# An antibody against a Rid family hydrolase, swap by swap

The surface this antibody covers on a Rid family hydrolase from Actinomycetes combines helix faces with loops, mixing greasy patches, exposed glycines and acidic side chains. All structures and binding effects here are computed, not measured.

The target: MSSVTPTGARTDRVVIPAGTEGGVARYRSVPARITGDLMFISGQIGSIGSDGELVADAAEQARNAIAGLGDVLAEAGCTFADVVELTTYHTGGWQAAEDTFVPAKADVFPEPYPAWTAVGVTDLAYGAVIEIAAVARIPQKDCS

The starting antibody Fv: VH: EVQLQQSGPELVKPGASVKISCKASGYIFENSAMNWMKQSPEKSLEWIGEIHLVLDYTTDNQKFKAKATLTVDKSSSTAYMQLKSLTSEDSAVYYCARGKNGYWGQGTSVTVSS VL: DIVLTQSPASLAVSLGQRATISCRASESLTRISKIKLQWYQQKPGQPPKVLIYAASNLASGVPARFSGSGSGTDFSLNIHPVEEDDIAMYFCQQKFRYPSTFGGGTKLEIK

Folding the sequences together gives this model.
């Protein structure tokens, strides 16, 4: 059995977009990990803005979380079309997700749509109202 | 309303160290990142590093890693930058800046006398 | 490191006319329609003040005669009409990758 190391900016088994390195050290977790042709993407939250600020607004958080997912996908040479499964965690009741996350999600995921499970939870880190975990399929041409 | 008040000018000898303070007011200090910049006499700007207060880590520009140490005191809402082993090349105006929307302190002039 | 190349280094513009300052990045600053490019104004003896964030969004309190545009690697700051108060240095900054970097600056003068 042989392994193939992908070319470009990606490491063989982990995906770490620029600016996310601190979380790796702090929590000993990576933004994504690749095994075979699947990439497992850690939960993306939107309560921390790109300038390091806490963000309270739920619609802004939804956009930020989706942008974080997009950053991981782009770092791996993927797009939103490569996402096969989403698991999303929500605080503050389902209507809030319907008003913020659902429209934002609809704007970025093309057919074929990912499988999706959404779960209400009591709390998320750093005041997050949404966290997005995902699994993506690595495109054959751009895979390890 | 957002204000970043920096410590006063420094005149120091080569080889000395200096510690510049940056006191924040008008926002929740630990909810935003703090950045430090160097502006040379020729006006060029360089980013020194960032303290990410929400996630509690520091990212340094490798060029300044041996020169500058960034710290904070959350109880006083104050960020600090220590510059060590000063040379004439370190003579500059140093700024702190809040990450979001780029509010900058008034600057601290450091002059290293020969 | 991402290199930002500003042009021109110096610009003299008559009052009421248009000033255009260019900032070109050595690699794309755009990710999922998010653009990590800011513009600053620095008047003599003062710290830099943000004018534009995300390439085109006007910062609070900045007059509408300032505008920003561009994506990818090519960005512009536009001032129209130019007023005497606009005499300053102008810088672009990228916040896309560490280390964050600045353009070399553009000096705007009247006449």
């Amino acid at each position: 059995m042989s392994s193939v190391t992908p070319t470009g900016a990606r490491t063989d088994r982990v995906v770490i977009p620029a600016g996310t390195e601190g979380g790796v050290a702090r929590y000993r977790s990576v933004p994504a990990r690749i095994t075979g042709d699947l990439m497992f993407i850690s939960g993306q939250i939107g309560s921390i803005g790109s300038d390091g600020e806490l963000v309270a607004d739920a619609a802004e958080q939804a956009r930020n979380a989706i942008a974080g997912l997009g950053d991981v996908l782009a770092e791996a040479g993927c797009t939103f079309a490569d996402v096969v499964e989403l698991t999303t965690y929500h605080t503050g009741g389902w209507q809030a997700a319907e008003d913020t996350f659902v429209p934002a999600k609809a704007d970025v995921f093309p057919e074929p749509y990912p499988a999706w499970t959404a779960v209400g939870v009591t709390d998320l880190a750093y005041g997050a109202v949404i966290e997005i975990a995902a699994v993506a399929r690595i495109p054959q041409k751009d895979c390890s | 309303e957002v204000q970043l008040q920096q410590s006063g000018p420094e005149l120091v000898k080569p080889g000395a160290s200096v510690k510049i303070s940056c006191k924040a007011s008008g926002y929740i200090f630990e909810n935003s990142a703090m950045n430090w910049m160097k502006q040379s006499p020729e006006k060029s700007l360089e980013w020194i590093g960032e303290i990410h207060l929400v996630l509690d880590y520091t990212t340094d520009n490798q060029k300044f890693k041996a020169k500058a140490t960034l710290t904070v005191d959350k109880s006083s809402s104050t960020a600090y930058m220590q510059l060590k082993s000063l040379t004439s090349e370190d003579s500059a105006v140093y700024y702190c800046a809040r990450g979001k929307n780029g509010y900058w302190g008034q600057g601290t002039s450091v002059t290293v006398s020969s | 490191d991402i290199v930002l190349t500003q042009s021109p280094a110096s610009l003299a513009v008559s009052l009421g006319q248009r000033a255009t300052i260019s900032c070109r990045a050595s690699e794309s600053l755009t990710r999922i329609s998010k653009i990590k490019l800011q513009w600053y104004q620095q008047k003599p003896g003062q710290p830099p003040k943000v004018l534009i964030y995300a390439a085109s969004n006007l910062a609070s309190g900045v007059p509408a005669r300032f505008s920003g545009s561009g994506s990818g690697t090519d960005f512009s700051l536009n001032i129209h009409p130019v007023e005497e108060d606009d005499i300053a240095m102008y810088f672009c900054q990228q916040k896309f990758r560490y280390p964050s970097t600045f353009g070399g600056g553009t000096k705007l003068e009247i006449k």

HC and LC mark the binder's heavy and light chains, each numbered sequentially; all other residues are the target's. Each mutant is built on, and compared with, the best design so far: the incumbent.

## The helix faces and neighboring loops

We begin with HC tyrosine 57 to aspartate and LC lysine 34 to serine. The tyrosine hydrogen-bonds to Gly19's backbone and rests on Gly22; the lysine touches Ala67. The short version: binding is predicted to be much worse. No reliable complex emerges, perhaps because both replacements cover less surface.

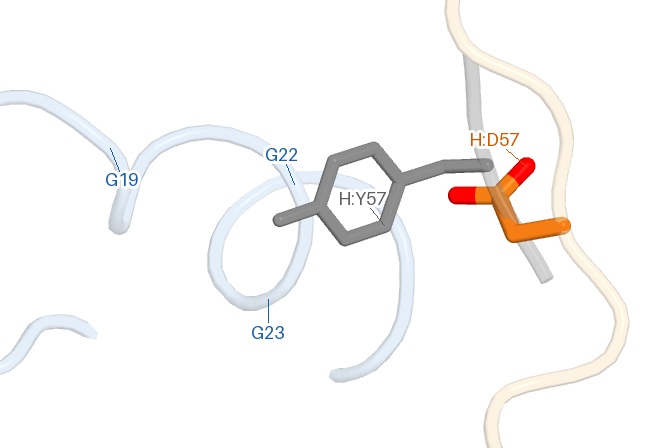
HC tyrosine 57 to aspartate near Gly19, Gly22 and Gly23, with the old side chain gray, the new one orange and target residues blue. The close-ups each come from a single predicted structure, whose polar contacts are dashed; a bond that most other predictions lack is treated as absent in the text.

Next come HC leucine 55 to isoleucine and HC lysine 100 to arginine, at positions touching Ile48 and Tyr126, and Glu53, respectively. Were the binder to take these on, the predicted result would be a large loss of binding. The placement becomes uncertain, suggesting that preserving greasiness and charge is not enough.

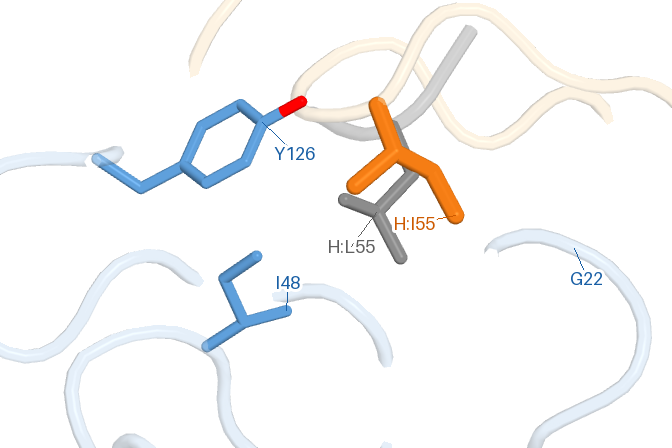
HC leucine 55 to isoleucine near Gly22, Ile48 and Tyr126.

HC lysine 100 to valine, beside Glu53, is paired with LC isoleucine 32 to aspartate, against Gly70 and Phe80. Predicted affinity falls far below the incumbent's, with no dependable structure. Aspartate plausibly suits neither the greasy Phe80 nor the acidic Asp71 nearby.

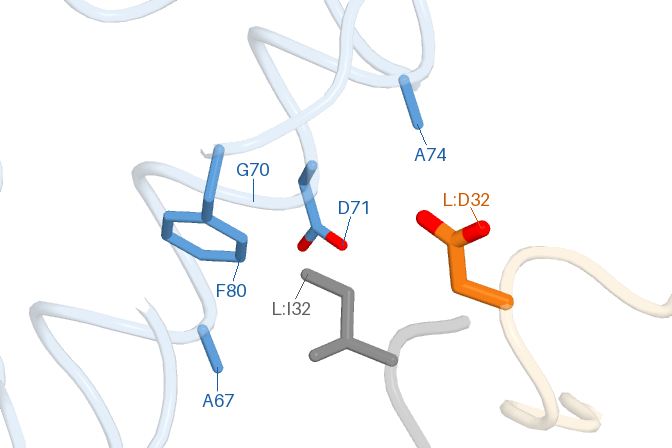
LC isoleucine 32 to aspartate near Gly70, Asp71 and Phe80.

HC lysine 100 to threonine and LC arginine 31 to valine replace residues touching Glu53 and Asp71. Expected affinity afterward is sharply reduced, and the docking is unresolved. Both swaps remove positive charge beside an acid, a possible cause.

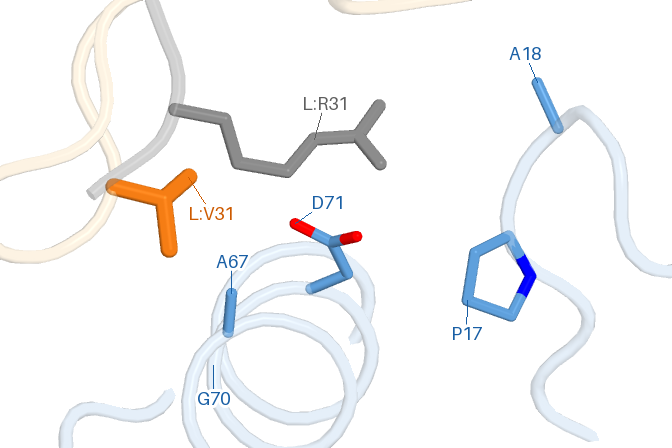
LC arginine 31 to valine near Ala67, Gly70 and Asp71.

HC tyrosine 57 to methionine alters the Gly19 and Gly22 contact, while LC arginine 97 to phenylalanine replaces a residue grazing Ala18 and Glu75. In brief: predicted binding is worse. Methionine touches Gly22 and Arg26, phenylalanine rests on Ala18, and LC Ile32 reaches Ala74. These gains may not repay the lost Gly19 bond and the lost links from LC Arg31 to Asp71 and LC Lys36 to Ser50.

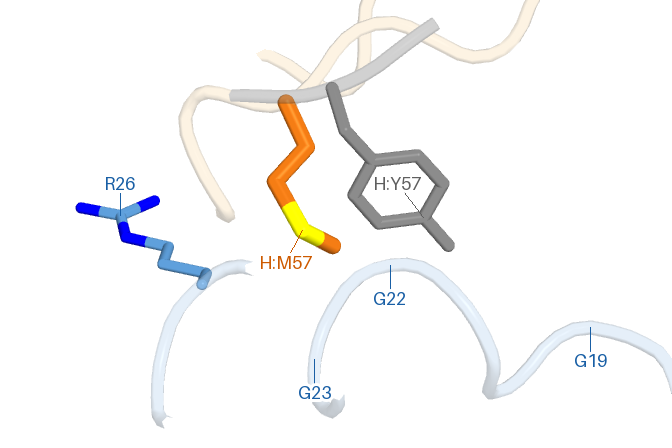
HC tyrosine 57 to methionine near Gly19, Gly22 and Arg26.

## Around Ile48 and the Asp51 loop

HC histidine 52 to tyrosine, against Gly52, comes with HC lysine 100 to serine, beside Glu53. Adopting them would bring a steep predicted loss, with no credible complex. Every mutant replacing HC Lys100 has fared this way, hinting that it matters, though it never changes alone.

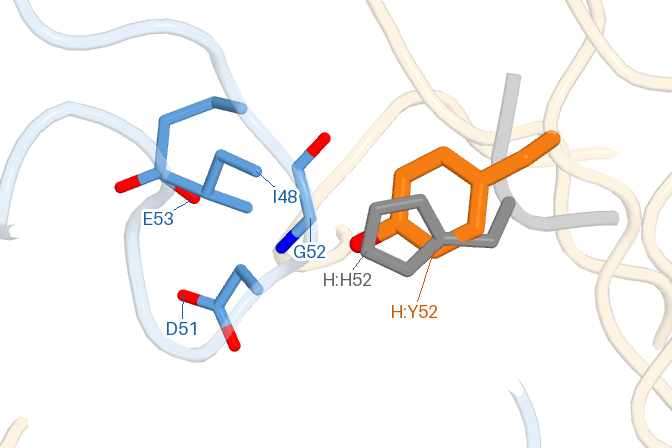
HC histidine 52 to tyrosine, overlaid on the incumbent's pose, near Asp51, Gly52 and Glu53.

HC leucine 55 to tyrosine changes the Ile48 and Tyr126 contact; HC glycine 99 to serine changes a residue skimming Asp51. Computed affinity drops far below the incumbent's. No placement is trustworthy, and the ring may be too bulky.

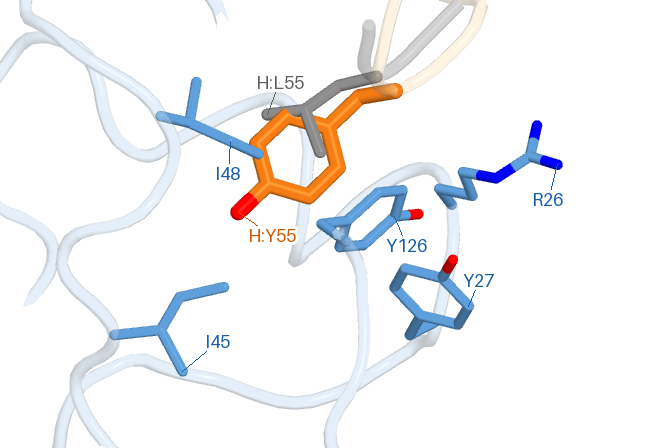
HC leucine 55 to tyrosine near Arg26, Ile48 and Tyr126.

Now take HC histidine 52 to leucine, at Gly52, and HC valine 54 to arginine, nestled among Ile48, Leu54 and Tyr126. Predicted affinity is greatly reduced, and the complex is ill-defined. A long, charged side chain probably fits this greasy patch poorly.

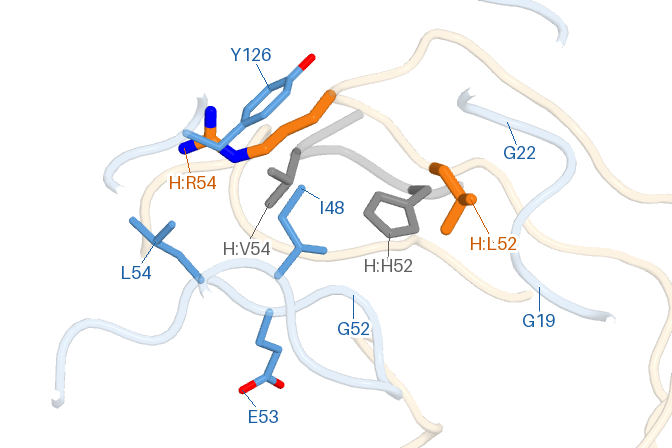
HC valine 54 to arginine and HC histidine 52 to leucine near Ile48, Gly52, Leu54 and Tyr126.

HC leucine 55 to phenylalanine, against Ile48 and Tyr126, joins LC lysine 36 to leucine, at the hydrogen bond to Ser50. The verdict: binding is predicted to be far weaker, without a settled pose. The ring may crowd its neighbors, and leucine's side chain cannot hydrogen-bond.

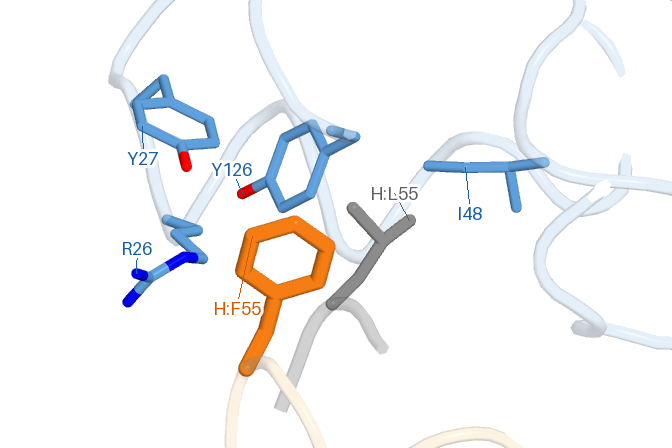
HC leucine 55 to phenylalanine, overlaid on the incumbent's pose, near Ile48 and Tyr126.

HC glycine 99 to glutamine and LC arginine 31 to lysine alter light contact with Asp51 and firmer contact with Asp71. Together they would cause a major predicted loss. There are no reliable contacts to explain why.

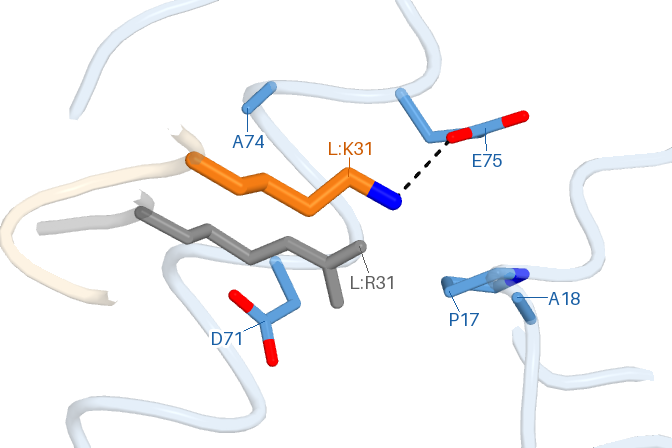
LC arginine 31 to lysine near Asp71, Ala74 and Glu75.

## The Gly22 patch and its surroundings

HC tyrosine 57 to histidine, at Gly19 and Gly22, accompanies LC lysine 95 to asparagine, at a salt bridge with Asp51. Modelled affinity lands far below the incumbent's, with the pose in doubt. The smaller ring or the missing charge could be responsible.

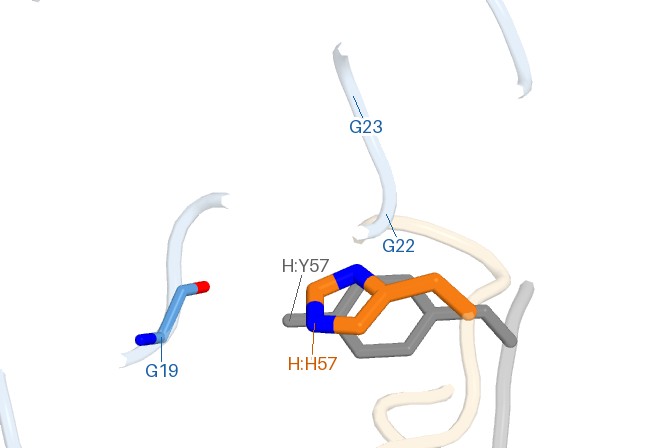
HC tyrosine 57 to histidine near Gly19, Gly22 and Gly23.

HC tyrosine 57 to glutamate revisits that spot, alongside HC glycine 99 to asparagine at the edge of Asp51. Predicted affinity is about unchanged, so the incumbent stays. Glutamate keeps Gly22, asparagine hydrogen-bonds to Asp51's backbone, and HC Arg98 forms a salt bridge with Glu53. These may offset losing the Gly19 bond, HC Val54's contact with Tyr126 and LC Lys95's bridge to Asp51.

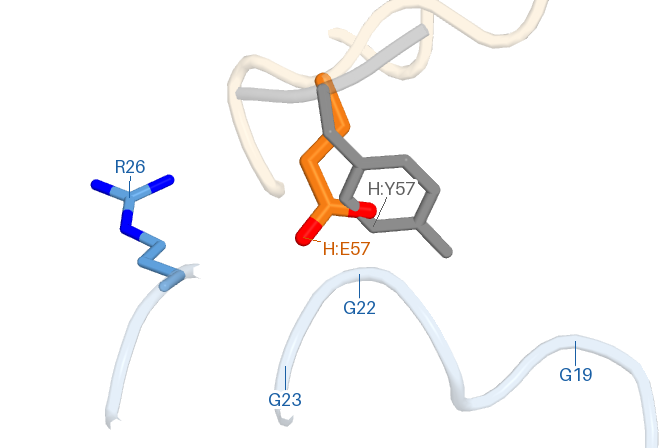
HC tyrosine 57 to glutamate near Gly19, Gly22 and Arg26.

HC tyrosine 57 to asparagine and LC tyrosine 98 to leucine replace two rings touching Gly19. In short: expected binding is much poorer, and there is no convincing arrangement. Asparagine may be too short to cover neighboring Gly22.

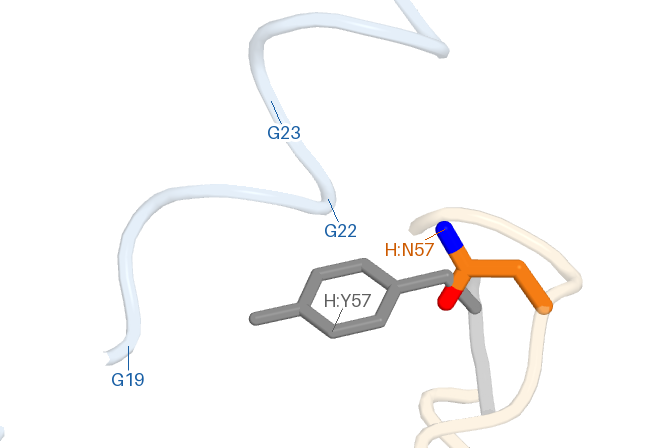
HC tyrosine 57 to asparagine, overlaid on the incumbent's pose, near Gly19, Gly22 and Gly23.

HC histidine 52 to valine and HC leucine 55 to glutamate change the contacts with Gly52 and with Ile48 and Tyr126. The predicted result would be little change, leaving the incumbent in place. Valine only brushes Ile48 and Gly52; glutamate retains leucine's contacts and adds a backbone hydrogen bond with Arg26. HC Ser32 and HC Arg98 engage Glu53, perhaps compensating as LC Lys36 releases Ser50.

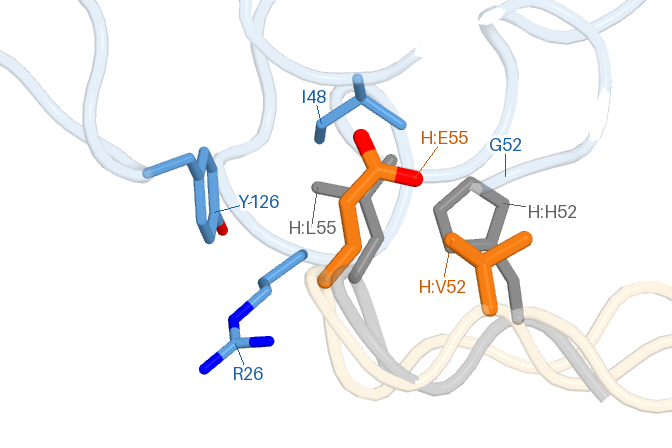
HC leucine 55 to glutamate and HC histidine 52 to valine near Arg26, Ile48, Gly52 and Tyr126.

HC tyrosine 57 to tryptophan, at Gly19 and Gly22, comes with LC lysine 34 to arginine, at Ala67. Predicted affinity rises, and this mutant becomes the incumbent. Tryptophan gives up the Gly19 bond but covers Gly22 and Gly23, where the lack of side chains plausibly welcomes a broad ring. Arginine keeps Ala67 and adds a salt bridge to Asp71. HC Thr58, HC Asp60 and HC Gln62 pick up the target's N-terminus, while LC Ile32 loses Gly70. Either swap could drive the gain.

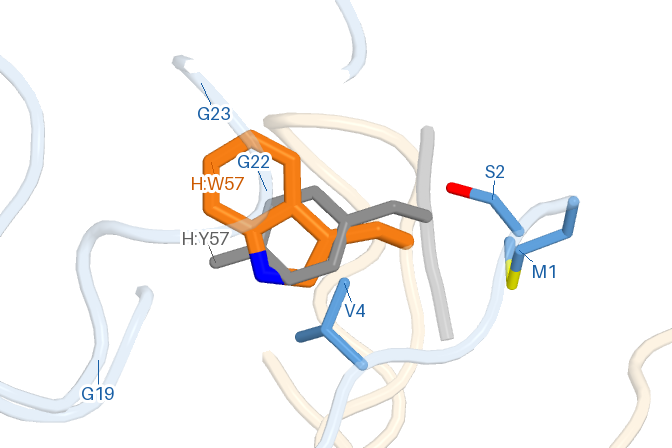
HC tyrosine 57 to tryptophan near Val4, Gly19, Gly22 and Gly23.

## The loops at Ser50 and Gly19

With those swaps aboard, consider HC serine 32 to glutamine, barely reaching Gly52 and Glu53, and LC lysine 36 to tyrosine, hydrogen-bonded to Ser50. Expected affinity is heavily reduced, and no clear complex forms. Added bulk may crowd this loop.

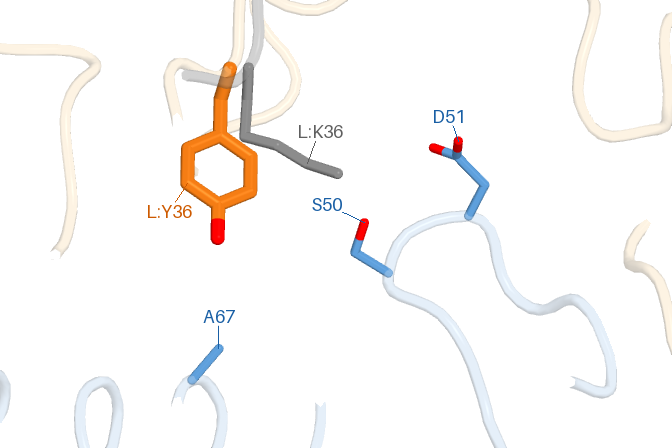
LC lysine 36 to tyrosine, overlaid on the incumbent's pose, near Ser50, Asp51 and Ala67.

HC histidine 52 to isoleucine, against Gly52, is paired with LC tyrosine 98 to lysine, now resting on Pro6 and Gly19. The short version: binding is predicted to be better, and both swaps carry forward. Isoleucine merely skims Gly52, and lysine touches Ala18. Elsewhere, HC Thr59 meets Gly19, LC Arg34 hydrogen-bonds to Asn64 and LC Arg97 bridges to Glu75, while some N-terminal contacts vanish. The benefit may come from this resettling rather than from the new side chains' own contacts.

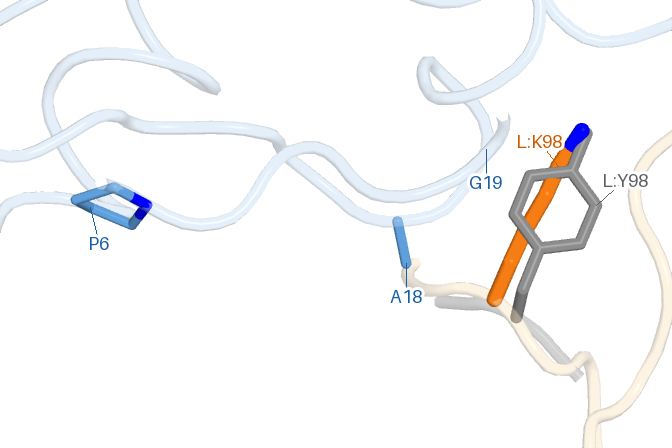
LC tyrosine 98 to lysine near Pro6, Ala18 and Gly19.

## The whole interface

The best design carries HC Ile52, HC Trp57, LC Arg34 and LC Lys98. It is predicted to bind far better than the start, with a well-defined interface.

Its sequence: VH: EVQLQQSGPELVKPGASVKISCKASGYIFENSAMNWMKQSPEKSLEWIGEIILVLDWTTDNQKFKAKATLTVDKSSSTAYMQLKSLTSEDSAVYYCARGKNGYWGQGTSVTVSS VL: DIVLTQSPASLAVSLGQRATISCRASESLTRISRIKLQWYQQKPGQPPKVLIYAASNLASGVPARFSGSGSGTDFSLNIHPVEEDDIAMYFCQQKFRKPSTFGGGTKLEIK

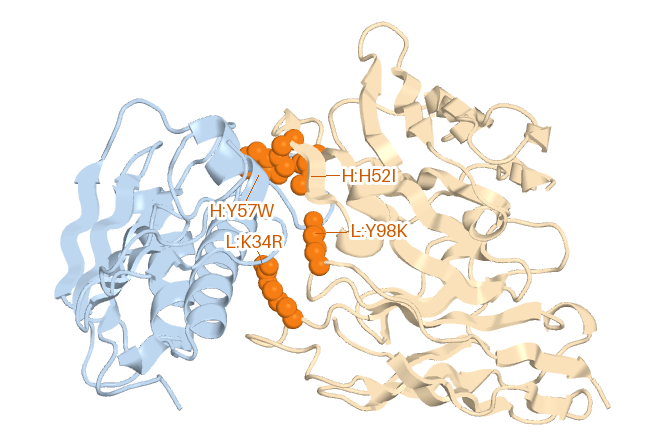
The final complex, target pale blue and binder pale orange, with side chains that differ from the start as orange spheres.

The predictions favor compact, greasy side chains at HC Val54 and HC Leu55 against Ile48 and Tyr126, and at LC Ile32 against Ile66, Ala67 and Phe80. They favor a broad ring at HC 57 over Gly22 and Gly23, and a modest, branched side chain at HC 52.

Around the acids, they favor positive residues: LC Arg31 at Asp71, LC Lys95 at Asp51, LC Arg97 at Glu75 and HC Lys100 at Glu53. LC Lys36 supplies a hydrogen bond to Ser50, and LC Arg34 one to Asn64, despite sitting near the like-charged Arg63.

Because swaps always come in pairs, the warnings are tentative. The predictions argue against rings at HC 55, short polar residues at HC 57, arginine at HC 54, aspartate at LC 32, and replacing HC Lys100, LC Arg31 or LC Lys36.